The starting design was an 82-residue minibinder set against a surface made mostly of β-strands on N-acetylglutamate synthase from Ruminiclostridium herbifermentans, of which the sequence here may be a single domain.

Target: MEKELQQTAFKYDGKKFAIKNNTDNGEVSVDTIFVYHQNESIIWAEYSGGDIIKGNLLGNVNTDFTLDFFYHHINIDGKIRIIGKCHSVPVITSDNKLELHEDCQWLNGDKTRGKSILYKIL

Starting design: NEFKELLNKSAVILIAAYPSDGFSSEVLSFLSKHIKSKEELIKLLEKAIERAKNMDSDDFDVDIDELIEIVEEVIEEVKKLQ

Here is the predicted structure of the unmutated complex.
């Protein structure tokens, strides 16, 4: 059924994403890879590559299939950015590819905001 | 919902603070499943502050004063939950 296929497309467990476009995230780049995991409504991921040595995120899949999560990472200068928050909206493109459209903000420090689009690799 | 959000926030903060202690996505999942009350979460966060106050800042990649400030902020948010 079409609903089951669409629900399967929004199950994130085992999926990998990369950056398609990033307007204000100075540390994540096209070389950064996100590996997603999910158990029921709980979602988490590890990310690395480019200027990111290691990042982690944890949050939930909402009933409308959007994601809300917190994240941190350590960059190549060795500095840990302690906590950010992100809202992520899954989008199926006209050529039937999965993207995540994200609006993120660091909650400490200078509290910079950024937007990014991730695309599913696998 | 509001408690779960603060629990997730707390877990990510603690992983950032103690990366050498072997915290991982499995540990994050465990914390999410096993901490059920405001009192449990506050006690965990208070222990994290005490540990941070006794650490040698040269051994960590994180700013200890900033970490304590952020954890204290989360404790206050948890106390305000209904």
């Amino acid at each position: 059924m079409e609903k089951e296929l669409q629900q399967t497309a929004f199950k994130y467990d085992g999926k990998k994403f990369a950056i398609k476009n990033n307007t204000d995230n100075g540390e994540v780049s096209v070389d950064t890879i996100f590996v997603y995991h999910q158990n029921e409504s709980i979602i988490w991921a590890e990310y690395s590559g480019g200027d990111i040595i290691k990042g982690n995120l944890l949050g939930n899949v909402n009933t409308d299939f959007t994601l809300d999560f917190f994240y941190h990472h350590i960059n190549i200068d060795g500095k840990i950015r302690i906590i950010g928050k992100c809202h992520s909206v899954p989008v199926i493109t006209s050529d039937n590819k999965l993207e995540l459209h994200e609006d993120c903000q660091w909650l400490n420090g200078d509290k910079t905001r950024g937007k990014s689009i991730l695309y599913k690799i696998l | 919902n509001e408690f779960k959000e603060l629990l997730n926030k707390s877990a990510v903060i603690l992983i950032a603070a103690y990366p050498s202690d072997g915290f991982s996505s499995e540990v994050l999942s465990f914390l999410s499943k096993h901490i059920k009350s405001k009192e449990e979460l506050i006690k965990l966060l208070e222990k994290a502050i005490e540990r941070a106050k006794n650490m040698d800042s040269d051994d960590f990649d994180v700013d200890i004063d900033e970490l304590i400030e952020i954890v204290e902020e989360v404790i206050e948010e948890v106390k305000k939950l209904q």

Binder helix 1 lay across target Leu58, Phe70, His72 and Ile83, with a salt bridge from its Glu5 to target Lys85. Helix 2 reached target Trp44, Glu46 and Leu58, while helix 4 and the loop before it met target Ile80, Ile82 and Asn108. All structures and outcomes here were computed, with no affinity measured. Each candidate was built on the incumbent, the best design so far, and compared with it.

The first candidate was E66H, in helix 4. Binder Glu66 had rested against target Ile82 and Asn108, hydrogen bonding to the latter. The model predicted greatly impaired binding. It could not place the variant with confidence, and the starting design stayed the incumbent. Histidine is shorter and usually uncharged, so it probably could not reproduce the carboxylate's hydrogen bond.

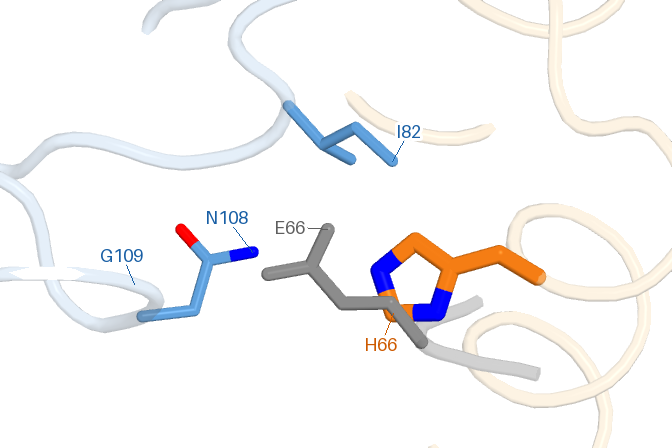
E66H beside target Ile82, Asn108 and Gly109, with the old side chain gray, the new one orange and the target's residues blue. The close-ups each come from a single predicted structure, whose polar contacts are dashed; the text follows the consensus of the predictions, so the two can differ.

S32A changed a helix 2 serine that only grazed target Ile42. Against the incumbent, this variant won on predicted affinity, and the edit was carried forward. Ala32 packed against target Leu58. Alanine favors helices and has no hydroxyl to satisfy, which probably suited a spot facing a hydrophobic side chain.

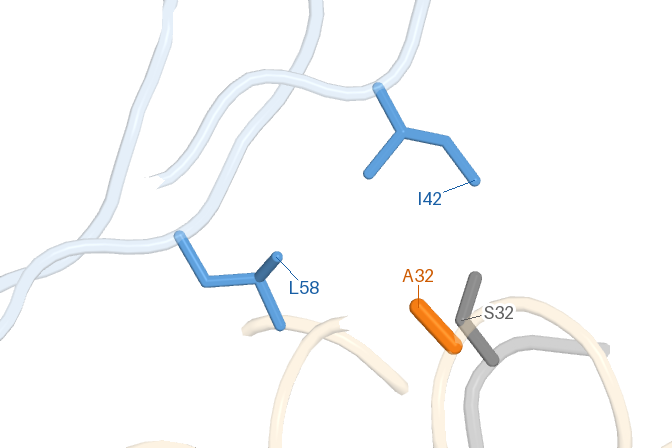
S32A with target Ile42 and Leu58.

N8M/K9F altered neighbors in helix 1. Asn8 had touched target Leu58 and Phe70 and hydrogen bonded to target Asn60, while Lys9 lay against target Phe70 and Ile83. With these edits, the binder was predicted to hold the target far less firmly. No reliable pose emerged. Methionine cannot replace the amide's hydrogen bond and phenylalanine is less pliable than lysine, so either edit could have been responsible.

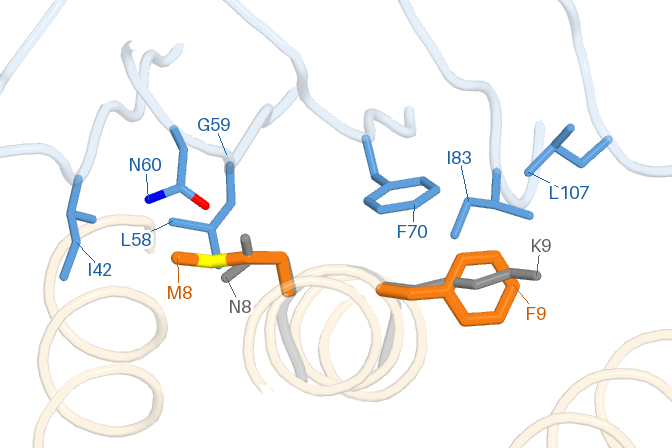
N8M/K9F near target Leu58, Asn60, Phe70 and Ile83.

V12I added one carbon in the middle of helix 1, where Val12 nestled among target Phe70, Tyr71, His72 and Ile83. Model output pointed to severely impaired binding. The variant had no dependable pose. That so small an addition did this suggested that valine already filled the available space.

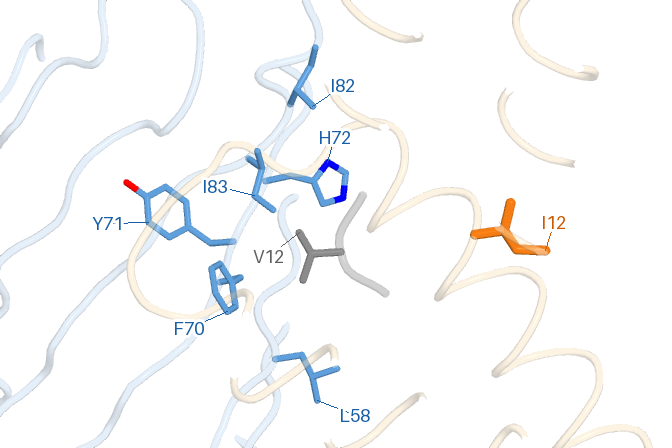
V12I laid onto the earlier pose, among target Phe70, Tyr71, His72 and Ile83.

I15F/S29V edited helices 1 and 2 together. Ile15 had contacted target Asn56 and His72, and Ser29 sat against target Trp44. The variant won by a wide margin on predicted affinity and became the incumbent. Phe15 kept His72 and extended to target Ile74 and Ile80, Val29 stayed on Trp44, and binder Lys33 gained a hydrogen bond to target Asn39. Both edits put more nonpolar surface against hydrophobic groups, a plausible source of the gain, though their shares could not be separated.

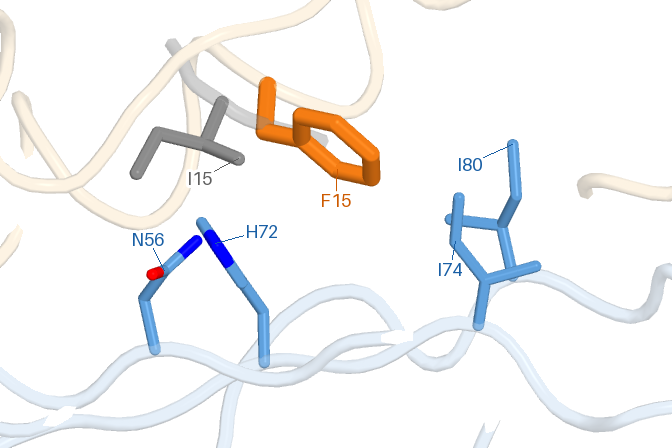
The I15F edit with target Asn56, His72, Ile74 and Ile80.

A11L/V12I paired two helix 1 edits. Ala11 had just brushed target Leu58, and Val12 sat in its cluster around target Phe70, its backbone hydrogen bonded to target His72. The modelled binder held the target much less firmly. The pose shifted, leaving Ile12 on target Asn56 and Leu58 and Leu11 without a consistent partner. Binder Ser25, Leu28 and Ala32 lost packing too. Leucine evidently did not make up for the crowding suspected at position 12.

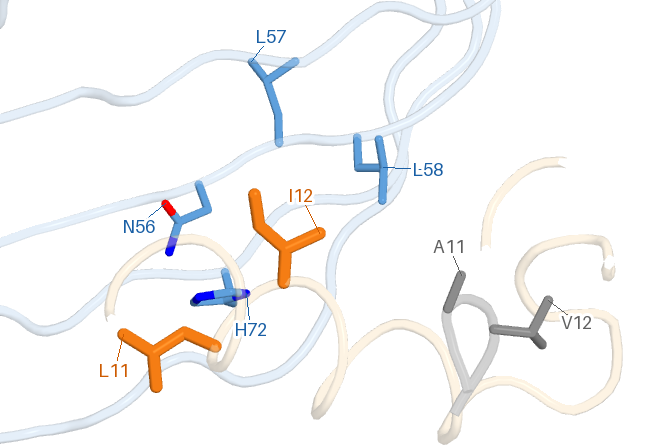
A11L/V12I near target Asn56, Leu58 and His72, with the old binder laid onto the new pose.

K9M/V12Y replaced Lys9 and Val12, which both leaned on target Phe70 and Ile83. The prediction was for sharply impaired binding. The model settled on no convincing pose. A site that seemed too tight for isoleucine was unlikely to admit tyrosine, although the methionine may also have contributed.

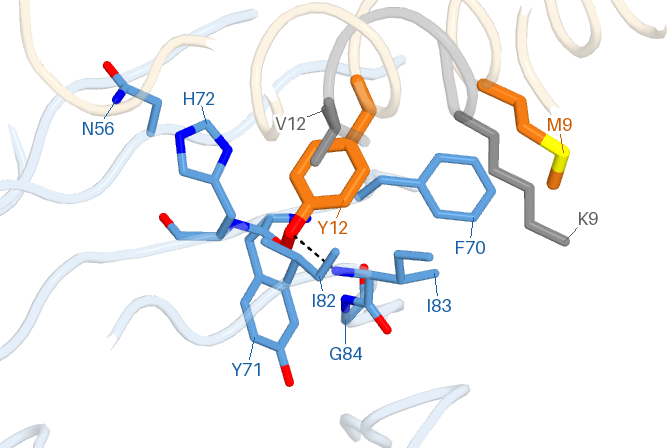
K9M/V12Y around target Phe70, Tyr71, His72 and Ile83.

L28F/L67V enlarged one leucine and shortened another. Leu28, in helix 2, had touched target Asn56, Leu58 and His72, and Leu67, in helix 4, target Ile82. Against the incumbent, the variant lost heavily on predicted affinity. Phe28 kept Asn56 and Leu58 but not His72, and Val67 hardly reached Ile82. Binder Ser25 picked up target Trp44, but Ala32 came off Leu58. The ring may have propped helix 2 away, the valine may have left a gap, or both.

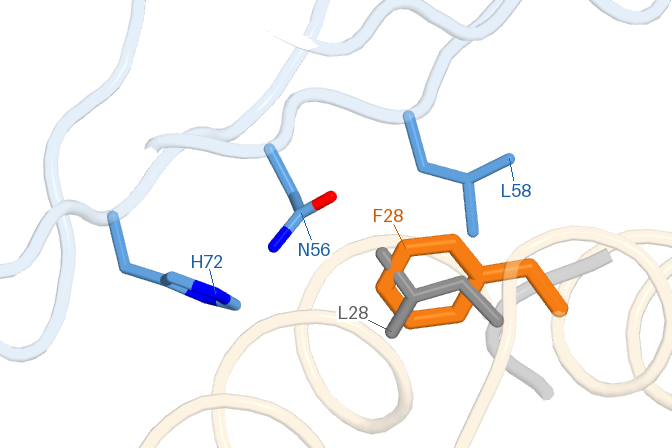
The L28F edit with target Asn56, Leu58 and His72.

A11R/E66Q changed Ala11, at the fringe of target Leu58, and Glu66, which in this incumbent hydrogen bonded to target Asn108 and the backbone of target Gly109. With the pair, the binder was expected to hold the target far less firmly. Its placement was uncertain. Neutral glutamine is a weaker acceptor than glutamate, but a bulky arginine near Leu58 was also a possible cause.

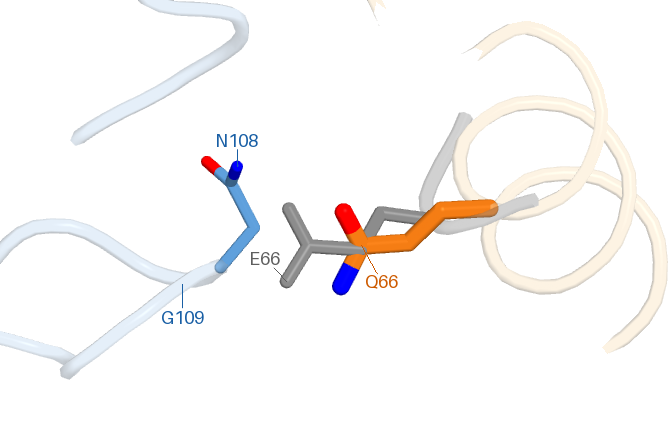
The E66Q edit laid onto the earlier pose, beside target Asn108 and Gly109.

E66K reversed the charge of that same glutamate facing target Asn108 and Gly109. Model output indicated strongly impaired binding. Lys66 made only glancing contact with Asn108, and the hydrogen bonds were gone. Lysine cannot accept a hydrogen bond from a backbone NH. Taken with the histidine and glutamine candidates, this suggested that the target loop preferred a carboxylate.

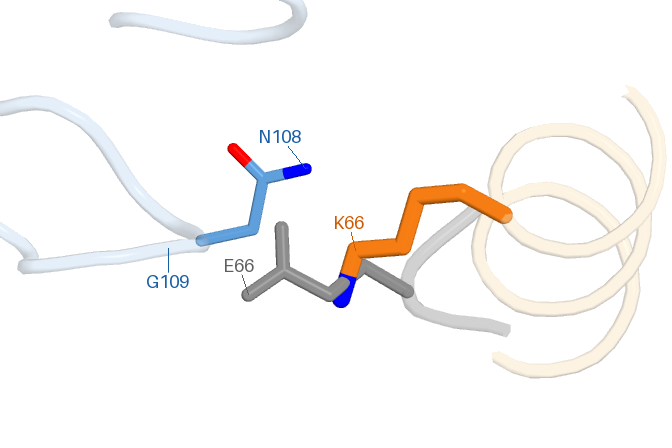
E66K with target Asn108 and Gly109.

K9F/F15N took Lys9 off target Phe70 and Ile83, and Phe15 off target His72, Ile74 and Ile80. The variant fell far behind the incumbent in predicted affinity. No trustworthy pose was found. Phenylalanine at position 9 had now appeared in two such candidates, making it a suspect, but asparagine's poor helix propensity could also have mattered.

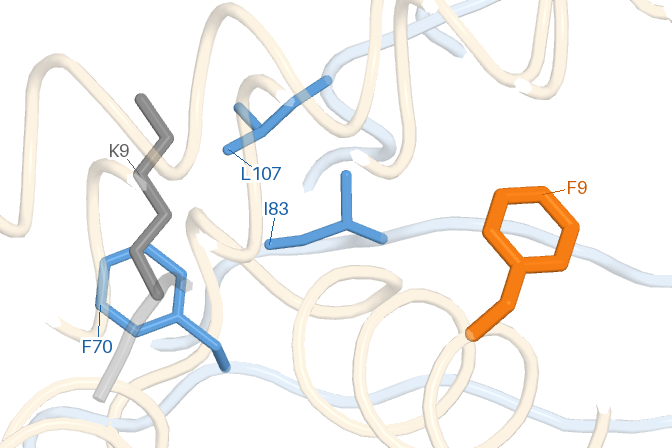
The K9F edit laid onto the earlier pose, near target Phe70, Ile83 and Leu107.

V29M lengthened the helix 2 side chain resting on target Trp44. The binder was predicted to hold the target much less firmly. The model could not dock it confidently. Both serine and valine had fitted here, so the space against the indole probably suited only a short side chain.

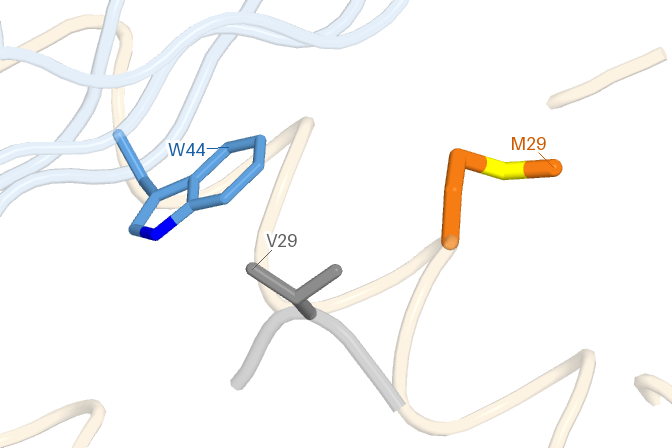
V29M laid onto the earlier pose, next to target Trp44.

V62M changed a loop valine that bridged target Ile80 and Ile82. The computed result was greatly impaired binding. Met62 kept Ile82 but lost Ile80, and new packing of binder Phe23 on target His73 and Ile74 did not compensate. A compact, branched side chain seemed to fit the two isoleucines better than a long, flexible one.

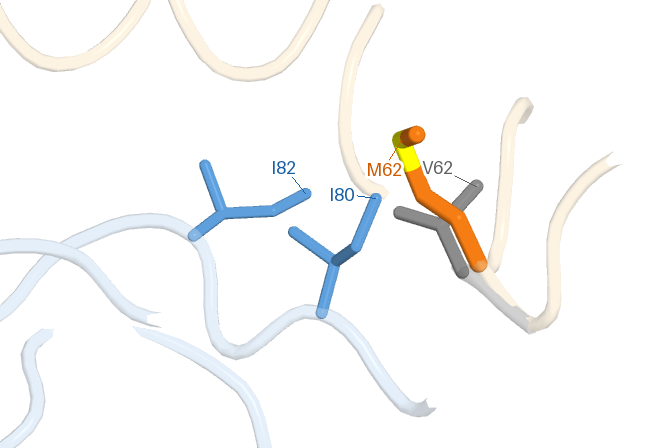
V62M with target Ile80 and Ile82.

N8M/I13F replaced Asn8, the hydrogen-bond partner of target Asn60, and Ile13, which lay on target Ile83. Against the incumbent, the variant lost badly on predicted affinity. It yielded no reliable pose. Both candidates carrying Met8 had fared this way, consistent with a need for the amide, but neither isolated the edit, and Phe13 may have crowded Ile83.

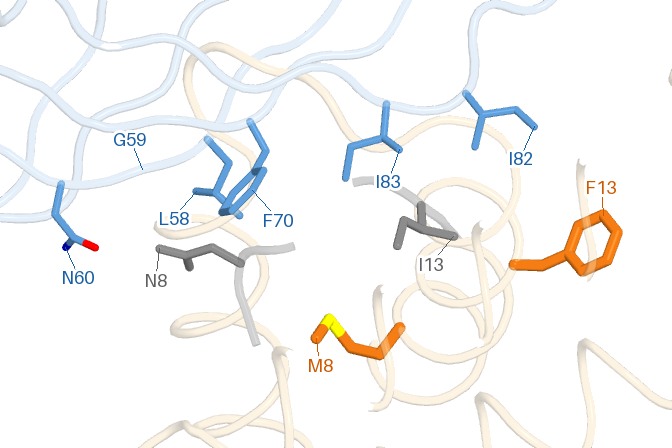
N8M/I13F laid onto the earlier pose, near target Leu58, Asn60, Phe70 and Ile83.

S25R put an arginine in helix 2 where Ser25 had touched and hydrogen bonded to target Glu46. With this edit, the modelled hold on the target was far weaker. No salt bridge formed, and Arg25 found no lasting partner. The pose moved, and binder Leu28, Ala32 and Lys33 lost their contacts with target Asn56, Leu58 and Asn39, respectively. Arginine was probably too long for a gap that a serine could span.

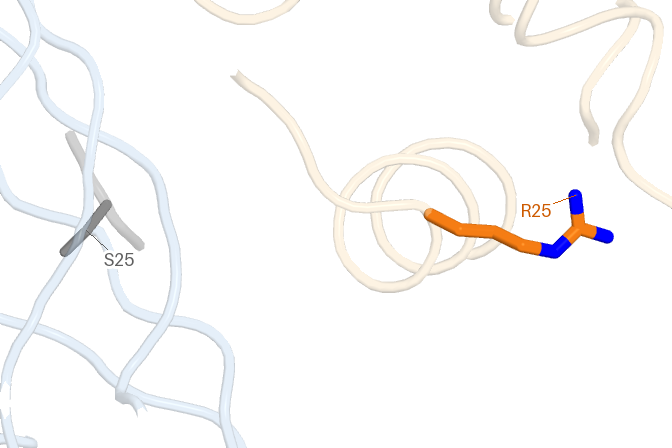
S25R, with the old binder laid onto the new pose and no target residue close enough to draw.

K9W/D63L changed Lys9, on target Phe70 and Ile83, and Asp63, a loop residue that skimmed target Ile82. Model output showed heavily impaired binding. The pose was unresolved. Tryptophan may have been too bulky at position 9, though losing the aspartate could also have disturbed the loop leading into helix 4.

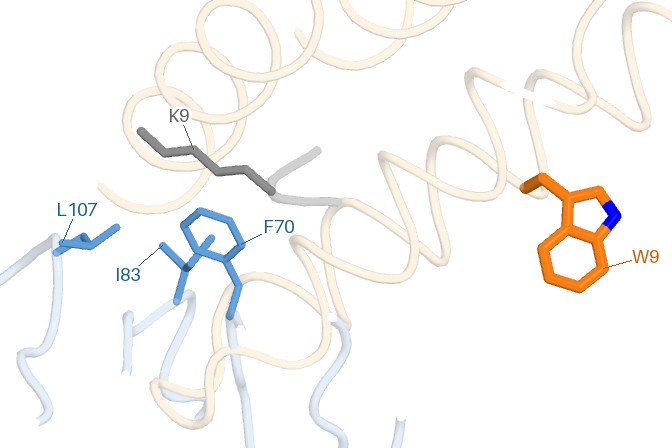
The K9W edit laid onto the earlier pose, near target Phe70, Ile83 and Leu107.

K9P changed only that lysine on target Phe70 and Ile83. The variant lost by a large margin on predicted affinity. The binder adopted a different pose, with Pro9 making no persistent target contact. Proline lacks a backbone NH and probably distorted helix 1, so this said little about the value of lysine itself.

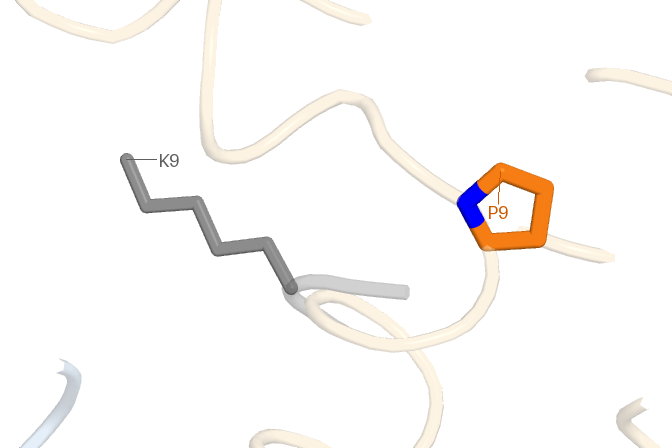
K9P, with the old binder laid onto the new pose and no target residue close enough to draw.

F15T/D59L shrank Phe15, which covered target His72, Ile74 and Ile80, and replaced Asp59, a loop residue with no regular target contact. With these edits, the binder was predicted to hold the target more firmly, and both were kept. Thr15 only brushed His72, Leu59 only brushed target Gly78, and binder Lys9 lost target Ile83. The new side chains' contacts therefore did not explain the gain. However, binder Phe23 now packed on target His73 and Ile74, with a backbone hydrogen bond to target Asn56. Removing the ring at position 15 may have made room for it, but neither edit was tested alone.

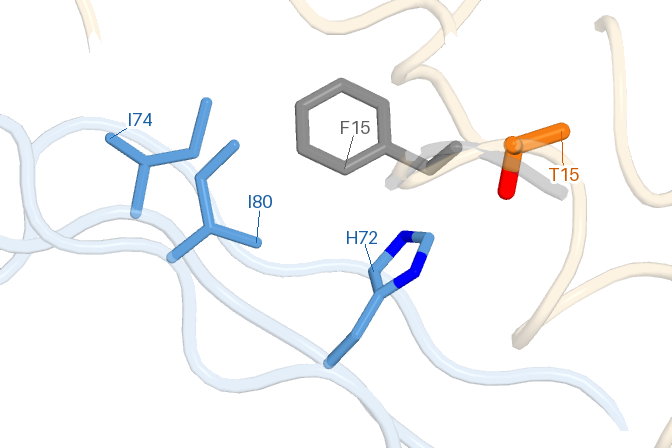
The F15T edit with target His72, Ile74 and Ile80.

That candidate was the best overall. It differed from the start by I15T/S29V/S32A/D59L, had a confidently modelled interface, and was predicted to bind far better.

Final design: NEFKELLNKSAVILTAAYPSDGFSSEVLVFLAKHIKSKEELIKLLEKAIERAKNMDSDLFDVDIDELIEIVEEVIEEVKKLQ

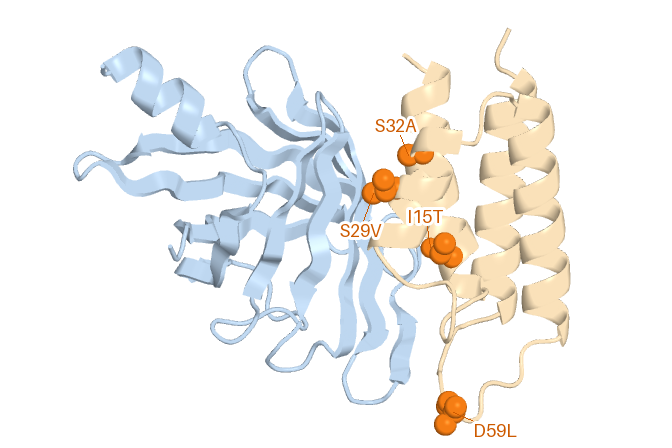
The final complex, with the target pale blue, the binder pale orange and the side chains that differ from the start as orange spheres.

On this target, the predictions favored a close fit of modest side chains. Helix 1 carried the center of the interface, with Val12 among target Phe70, Tyr71, His72 and Ile83, supported by Asn8 at target Asn60, Lys9 on Phe70, Ile13 on Ile83 and Glu5 at target Lys85. Helix 2 did best with a small hydrogen-bonding Ser25 at target Glu46, a short Val29 on target Trp44, and nonpolar Leu28 and Ala32 on target Leu58. Binder Val62 and Leu67 covered target Ile82, and position 66 favored a carboxylate toward target Asn108 and Gly109. Hydrophobic cover for target Ile74 came from Phe23 and Phe60 in the final binder's loops, and position 15 did not need to be aromatic.

The predictions argued against longer side chains at binder positions 12, 25, 29 and 62, replacing Glu66, and proline within helix 1. Methionine at position 8 and large hydrophobic residues at position 9 also looked unfavorable, though they were seen only alongside other edits.